# Reading an antibody interface with MJ1217, edit by edit

Covering oily side chains on a protein also strips water from the polar groups between them, which then need new partners. This site on MJ1217, a putative protein adenylyltransferase from Methanocaldococcus jannaschii, posed that problem for an antibody Fv: its leucines and isoleucines lay among charged side chains and accessible backbone. All structures and binding effects described here were computed, not measured in a laboratory.

Target sequence: MKTLSEIKEILRKHKKILKEKYKVKSIAIFGSYAREEQKETSDIDILIDYYEPISLLKLIELENYLSDLLGIKVDLITKNSIHNPYVKKSIEEDLIYI

Starting Fv: VH: QVQLVQSGAEVKKPGSSVKVSCKASGYTFTSADISWVRQAPGQGLEYLGIIDPEEGETNYNEKFKGRVTITADKSTSTAYMELSSLRSEDTAVYYCAREPYYGGPDDNARNVWGQGTMVTVSS VL: DVVMTQSPLSLPVTLGQPASISCRSSQSRVSPANILNLYWFQQRPGQSPRRLIYEASIRDSGVPDRFSGSGSGTDFTLKISRVEAEDVGVYYCMQRVHANLTFGQGTKLEIK

Numbering runs sequentially along each chain, not by an antibody convention. Each design was built on the best so far, called the incumbent, and compared with it.

## Design 1: light-chain R29K

With R29K, predicted binding stayed about level with the incumbent's. In CDR-L1, arginine formed salt bridges with target Asp43 and Asp75, whereas lysine bridged Asp45 and Asp75. This acidic cluster apparently accepted either cation, and arginine stayed.

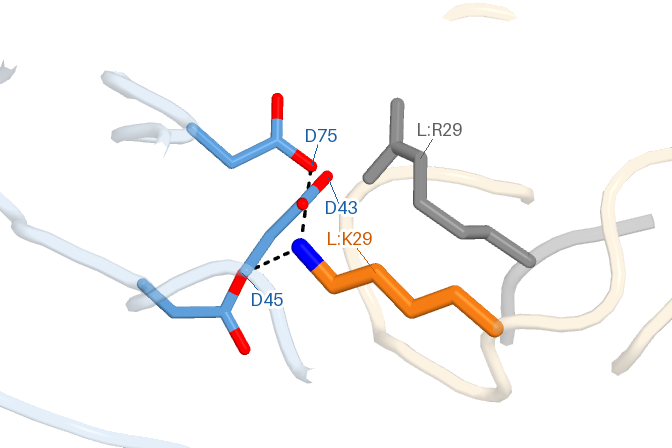
Light-chain R29K, with the old side chain gray, the new one orange, and target Asp43, Asp45 and Asp75 blue. Each close-up shows one of several predicted models, with close polar atoms joined by dashes; the description keeps to bonds found in a majority of the models.

## Design 2: heavy-chain E57H + Y101K

Making E57H + Y101K probably compromised modelled binding, and both were dropped. Histidine still touched target Leu57 and removed a like-charge pairing with Glu61, while lysine kept tyrosine's contacts with target Pro53, Ile54 and Ser55. Neighbouring heavy-chain Tyr102 lost some packing, a possible cost attributable to neither edit alone.

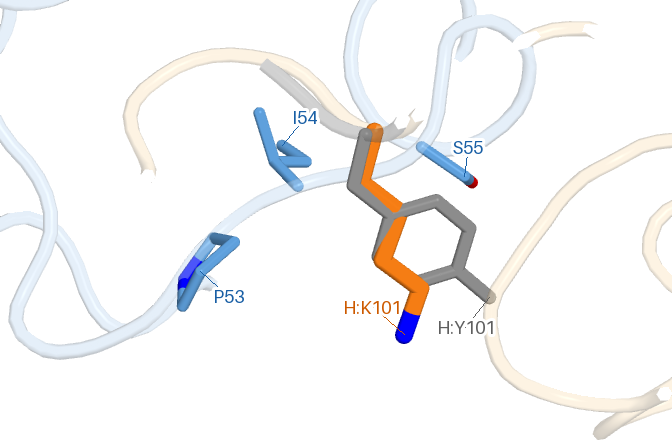
Heavy-chain Y101K beside target Pro53, Ile54 and Ser55.

## Design 3: heavy-chain Y101H + D107Y

Between the incumbent and Y101H + D107Y, neither was the better predicted binder. In CDR-H3, histidine held target Ile54 and Ser55 but released Pro53. Tyrosine replaced aspartate's hydrogen bonds to target Ser81 and His83 with packing, perhaps an even trade. The incumbent stood.

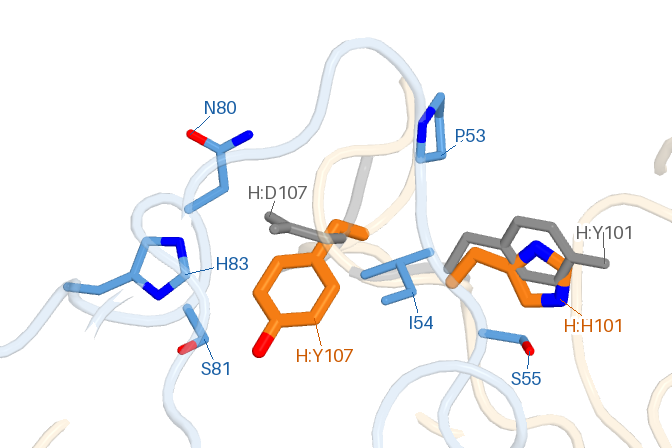
Heavy-chain Y101H + D107Y with target Pro53, Ile54, Ser55, Ser81 and His83.

## Design 4: heavy-chain S31D + Y101H

S31D + Y101H seemed to do little to computed binding and was set aside. Neither serine nor aspartate at this CDR-H1 position held a steady target contact, and histidine again covered target Ile54 and Ser55.

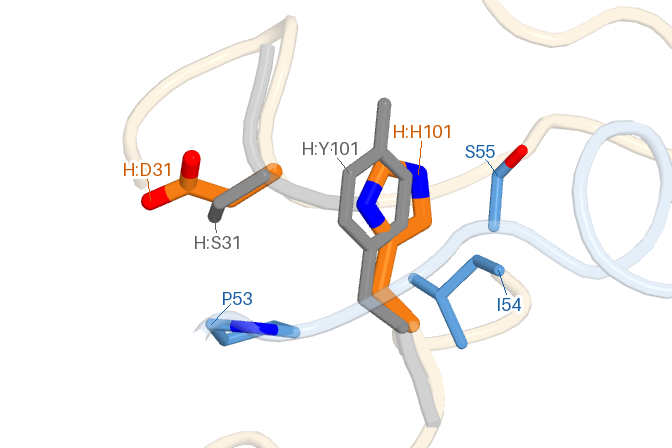
Heavy-chain S31D + Y101H, shown with target Pro53, Ile54 and Ser55.

## Design 5: heavy-chain D107S + light-chain S31A

Affinity with D107S + S31A was estimated to be close to the incumbent's, so neither was kept. The heavy-chain serine gave up hydrogen bonds to target Ser81 and His83, suggesting that they were dispensable. The light-chain alanine lost only glancing contact with target Asp45 and Asp75.

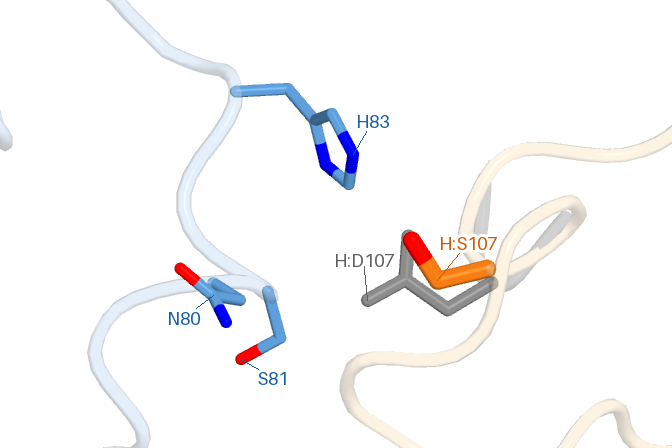
Heavy-chain D107S near target Asn80, Ser81 and His83.

## Design 6: heavy-chain D52W + light-chain R96V

With D52W + R96V, predicted binding deteriorated, and the incumbent remained. Tryptophan in CDR-H2 lay against target Ser55 and Leu57 but lacked aspartate's hydrogen bond to Ser55. Valine in CDR-L3 scarcely reached target Leu56, which arginine had covered. Either loss could have mattered.

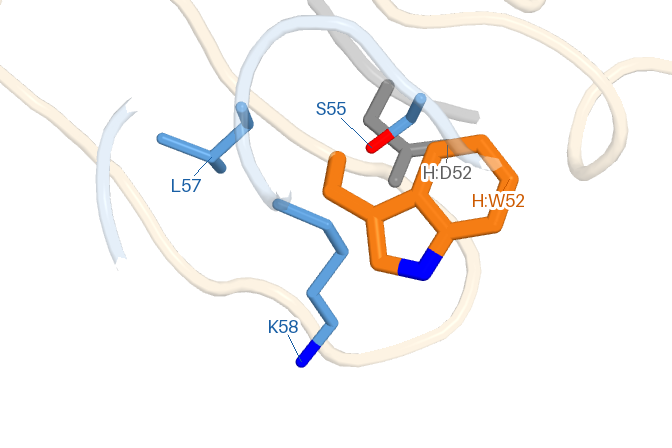
Heavy-chain D52W with target Ser55, Leu57 and Lys58.

## Design 7: heavy-chain N108Y + light-chain H98Q

Making N108Y + H98Q left expected binding essentially untouched, and the pair was not adopted. Tyrosine met target His83 as asparagine had. Glutamine preserved histidine's hydrogen bond to target Glu63 while shifting its packing from Lys73 to Ile60, so both replacements filled similar roles.

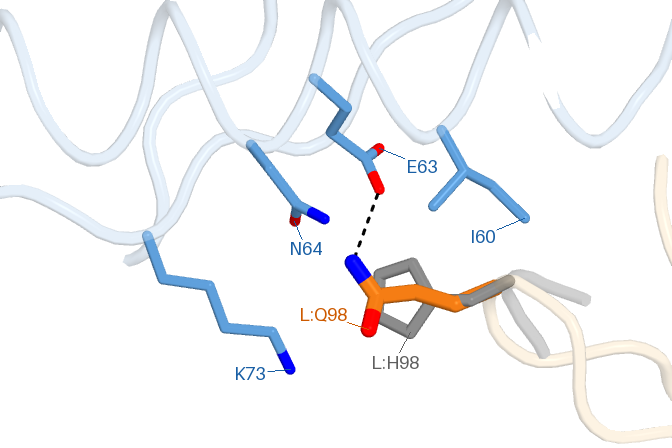
Light-chain H98Q among target Ile60, Glu63, Asn64 and Lys73.

## Design 8: heavy-chain Y102D + light-chain P32I

Against Y102D + P32I, the incumbent was probably the better predicted binder, and it stayed. Aspartate kept the backbone bond to target Ile54 and added hydrogen bonds to Tyr50 and Thr78, but abandoned Leu56 and Leu59. Isoleucine lost proline's contact with target Phe30. The new contacts may not have repaid that lost hydrophobic packing.

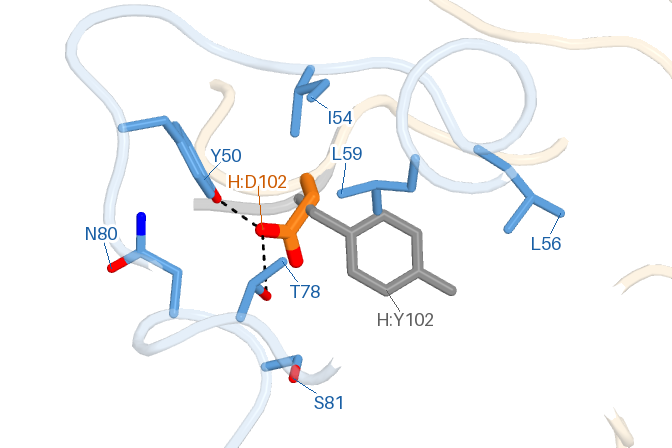
Heavy-chain Y102D with target Tyr50, Ile54, Leu56, Leu59 and Thr78.

## Design 9: heavy-chain Y101H

Y101H alone seemed neutral for modelled binding and was not retained here. The smaller ring kept target Ile54 and Ser55 and lost Pro53, suggesting that tyrosine's extra reach mattered little.

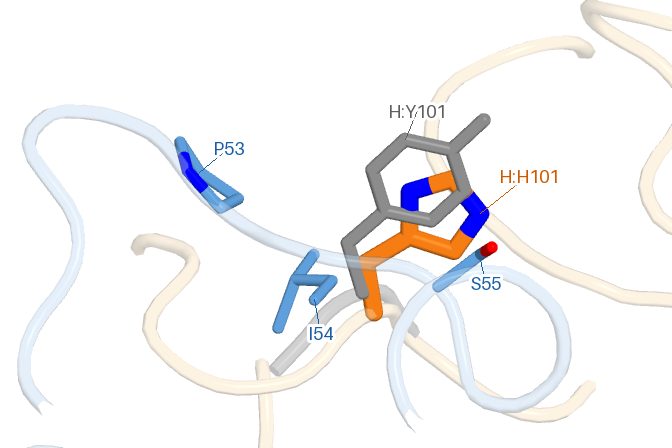
Heavy-chain Y101H beside target Pro53, Ile54 and Ser55.

## Design 10: light-chain R96Q

The affinity of R96Q was estimated to exceed the incumbent's, and the edit was carried forward. Both side chains rested against target Leu56, so that contact did not explain the gain. Plausibly, glutamine covered the leucine without the cost of partly burying a charge. Elsewhere, heavy-chain Asp33 gained a hydrogen bond to target Ser55.

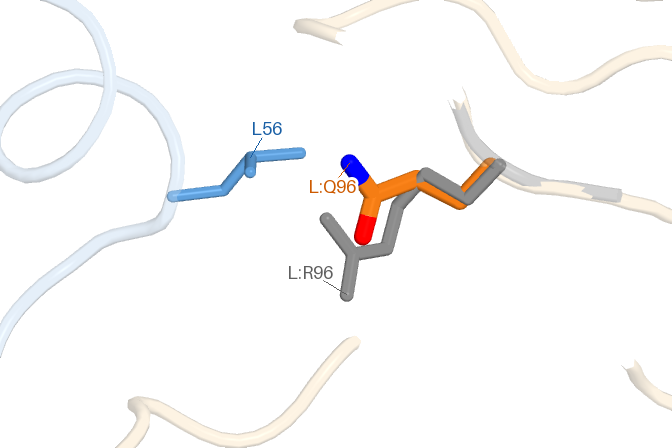
Light-chain R96Q beside target Leu56.

## Design 11: heavy-chain N108S + light-chain E55W

With N108S + E55W, predicted binding deteriorated sharply, and both were discarded. The CDR-L2 glutamate had hydrogen-bonded to the target's His83 side chain and the backbone of His83 and Asn84. Tryptophan, lacking a carboxylate, merely leaned on target Ser81, and the binding pose shifted. That broken network was the likelier cause, although serine also lost asparagine's contact with target His83.

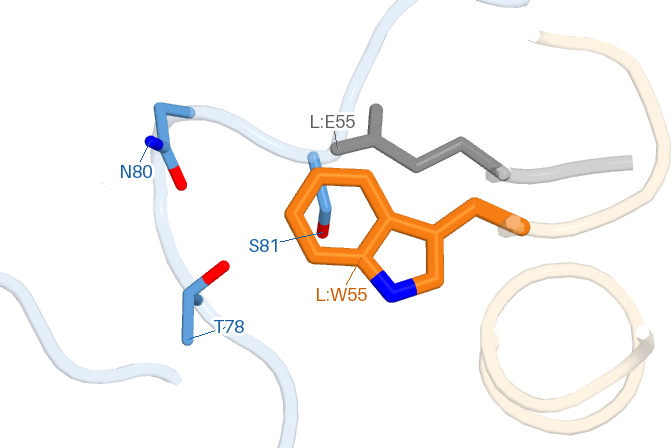
Light-chain E55W near target Thr78, Asn80 and Ser81, with the old binder superimposed on the new pose.

## Design 12: heavy-chain D52L + light-chain Q96V

Making D52L + Q96V severely compromised computed binding, so the incumbent stood. Leucine touched target Leu57 and Lys58 where aspartate had touched Ser55 and Leu57, and valine let go of target Leu56. As in design 6, both positions changed together, leaving their shares of the loss unresolved.

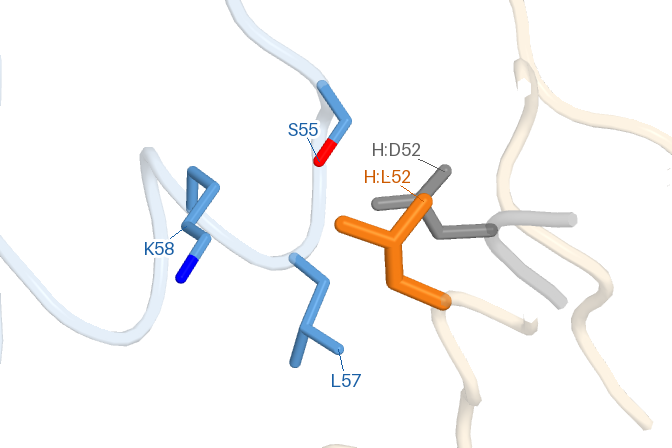
Heavy-chain D52L with target Ser55, Leu57 and Lys58.

## Design 13: light-chain Q96R + H98Q

Between Q96R + H98Q and the incumbent, the better predicted binder remained the incumbent. Arginine still met target Leu56, while the new glutamine bonded to target Glu63 and additionally Asn64. Given design 10, restoring the charge was the likelier liability.

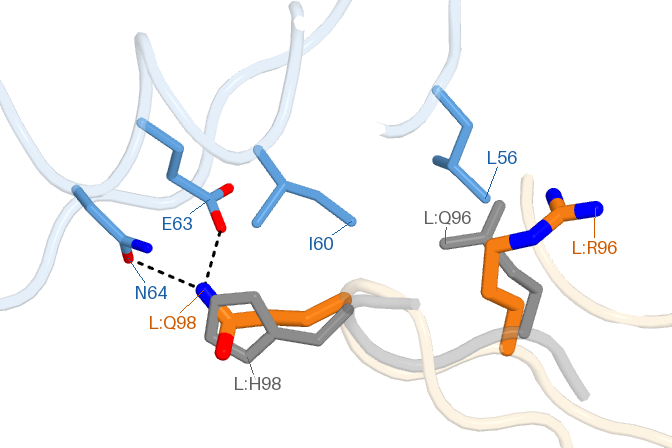
Light-chain Q96R + H98Q with target Leu56, Ile60, Glu63 and Asn64.

## Design 14: heavy-chain E57G

E57G seemed to hurt modelled binding and was rejected. Glycine removed the like charge near target Glu61 but surrendered most packing against Leu57, and heavy-chain Glu55 lost its salt bridge to target Lys58. Reduced cover or a floppier CDR-H2 may have outweighed the electrostatic relief.

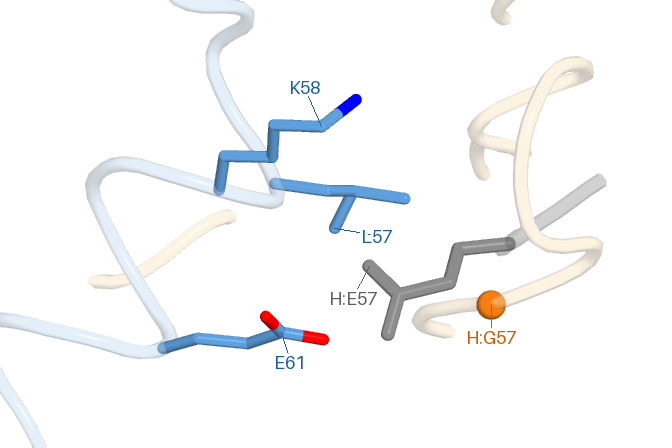
Heavy-chain E57G near target Leu57, Lys58 and Glu61.

## Design 15: light-chain P32L

Estimated affinity for P32L fell below the incumbent's, so proline stayed. Its ring had nestled among target Phe30, Ile77 and Ile91, whereas leucine exchanged Ile77 for Ser90. Proline's compactness and backbone restraint probably suited this patch better than extra hydrophobic bulk.

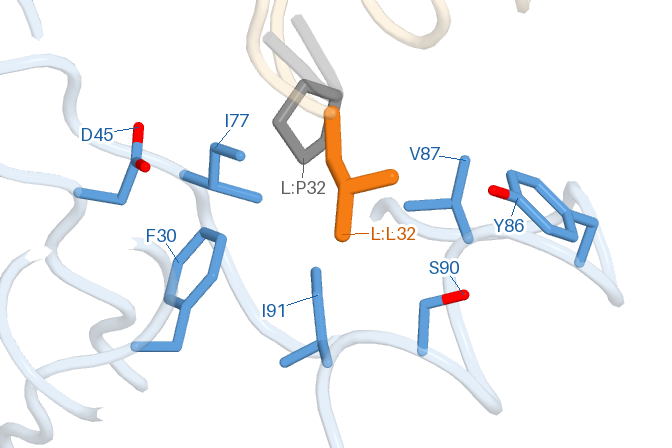
Light-chain P32L among target Phe30, Ile77, Ser90 and Ile91.

## Design 16: heavy-chain Y101H + light-chain A33K

With Y101H + A33K, predicted binding improved, and both edits entered the incumbent. Alanine had only grazed target Ile77. Lysine packed against it, formed salt bridges with target Glu63 and Asp75, and hydrogen-bonded to the Leu76 backbone, using both its hydrocarbon stem and its charged tip. Histidine kept tyrosine's contacts and had been neutral alone, so lysine probably supplied the gain.

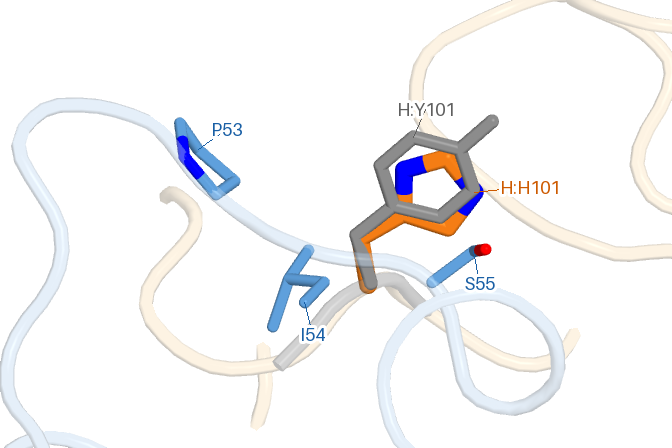
Heavy-chain Y101H with target Pro53, Ile54 and Ser55.

## Design 17: light-chain H98F + A99M

Making H98F + A99M weakened expected binding, and neither was kept. Phenylalanine, like histidine in this incumbent, only brushed the target. Methionine pressed against target Leu56, Leu57 and Ile60, which alanine had hardly reached. Light-chain Arg29 lost its salt bridge to target Asp75, but the local contacts offered no clear explanation.

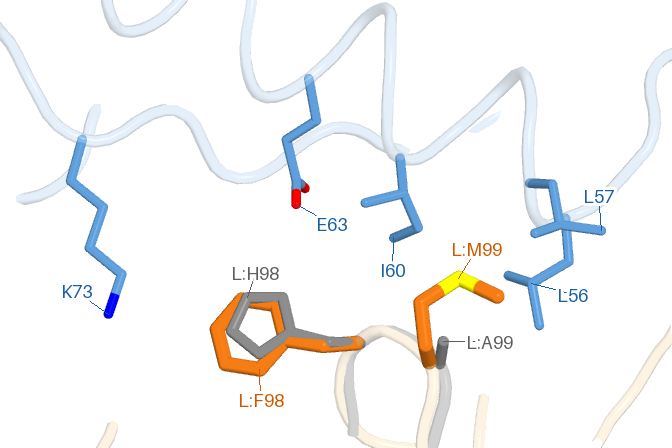
Light-chain H98F + A99M with target Leu56, Leu57, Ile60, Glu63 and Lys73.

## Design 18: heavy-chain D107Y + light-chain H98Q

Between the incumbent and D107Y + H98Q, the variant was the slightly better predicted binder and took over. Glutamine turned a loose approach to target Glu63 into a hydrogen bond. Tyrosine made no lasting contact where aspartate had skimmed target Asn80, Ser81 and His83. The bond may have helped, but neither edit was tested alone, and earlier pairs containing them had brought no gain.

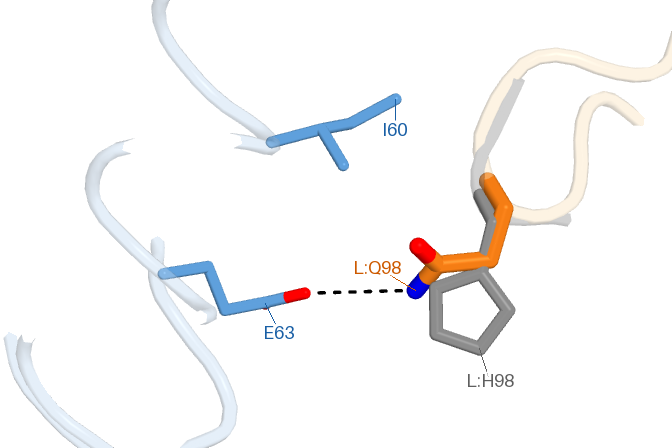
Light-chain H98Q beside target Ile60 and Glu63.

## Design 19: light-chain P32M + E55S

P32M + E55S seemed to hurt computed binding and was dropped. Methionine touched target Val87 and Ile91 but lost Phe30 and Ile77. Serine, short and uncharged, lost glutamate's hydrogen bonds to target His83 and Asn84. Both losses plausibly contributed.

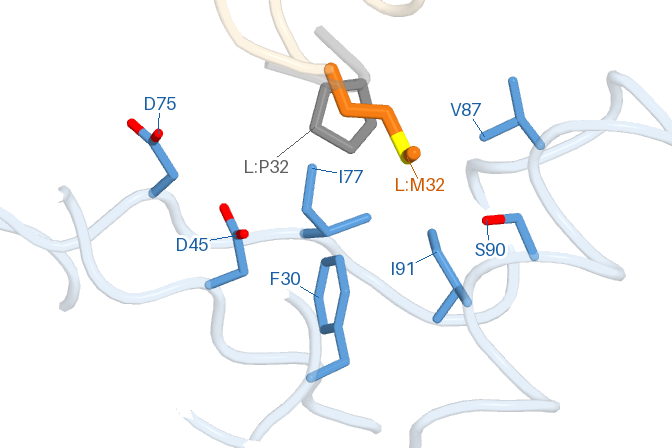
Light-chain P32M among target Phe30, Ile77, Val87 and Ile91.

## The resulting Fv

Design 18 was the best overall, with a confidently modelled interface and far better predicted binding than the start. It carried heavy-chain Y101H + D107Y and light-chain A33K + R96Q + H98Q.

Final Fv: VH: QVQLVQSGAEVKKPGSSVKVSCKASGYTFTSADISWVRQAPGQGLEYLGIIDPEEGETNYNEKFKGRVTITADKSTSTAYMELSSLRSEDTAVYYCAREPHYGGPDYNARNVWGQGTMVTVSS VL: DVVMTQSPLSLPVTLGQPASISCRSSQSRVSPKNILNLYWFQQRPGQSPRRLIYEASIRDSGVPDRFSGSGSGTDFTLKISRVEAEDVGVYYCMQQVQANLTFGQGTKLEIK

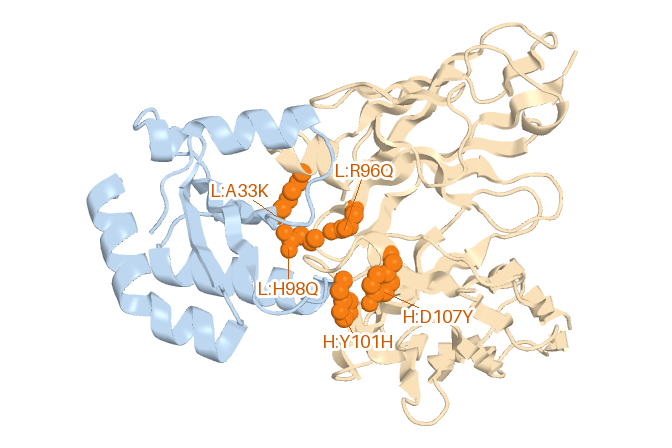
The final complex, with the target pale blue, the binder pale orange and side chains that differ from the start as orange spheres.

## What this target wants

On the light chain, the predictions favored cations at positions 29 and 33 facing the target's acids around Asp75, compact Pro32 against the target's Phe30 patch, and Glu55 bonding to target His83 and Asn84. They preferred neutral glutamine at position 96 over target Leu56 and, more tentatively, glutamine at 98 beside target Glu63.

On the heavy chain, they favored keeping Asp52 beside target Ser55, a side chain at position 57, and probably aromatic Tyr102 across target Leu56 and Leu59, although the evidence for 52 and 102 came from paired edits. Heavy-chain position 101 accepted tyrosine or histidine, and 107 was tolerant.

The predictions argued against trading well-placed polar groups for hydrophobic bulk, or enlarging side chains simply to add contact. They tended to reward close-fitting nonpolar cover and charges that had partners.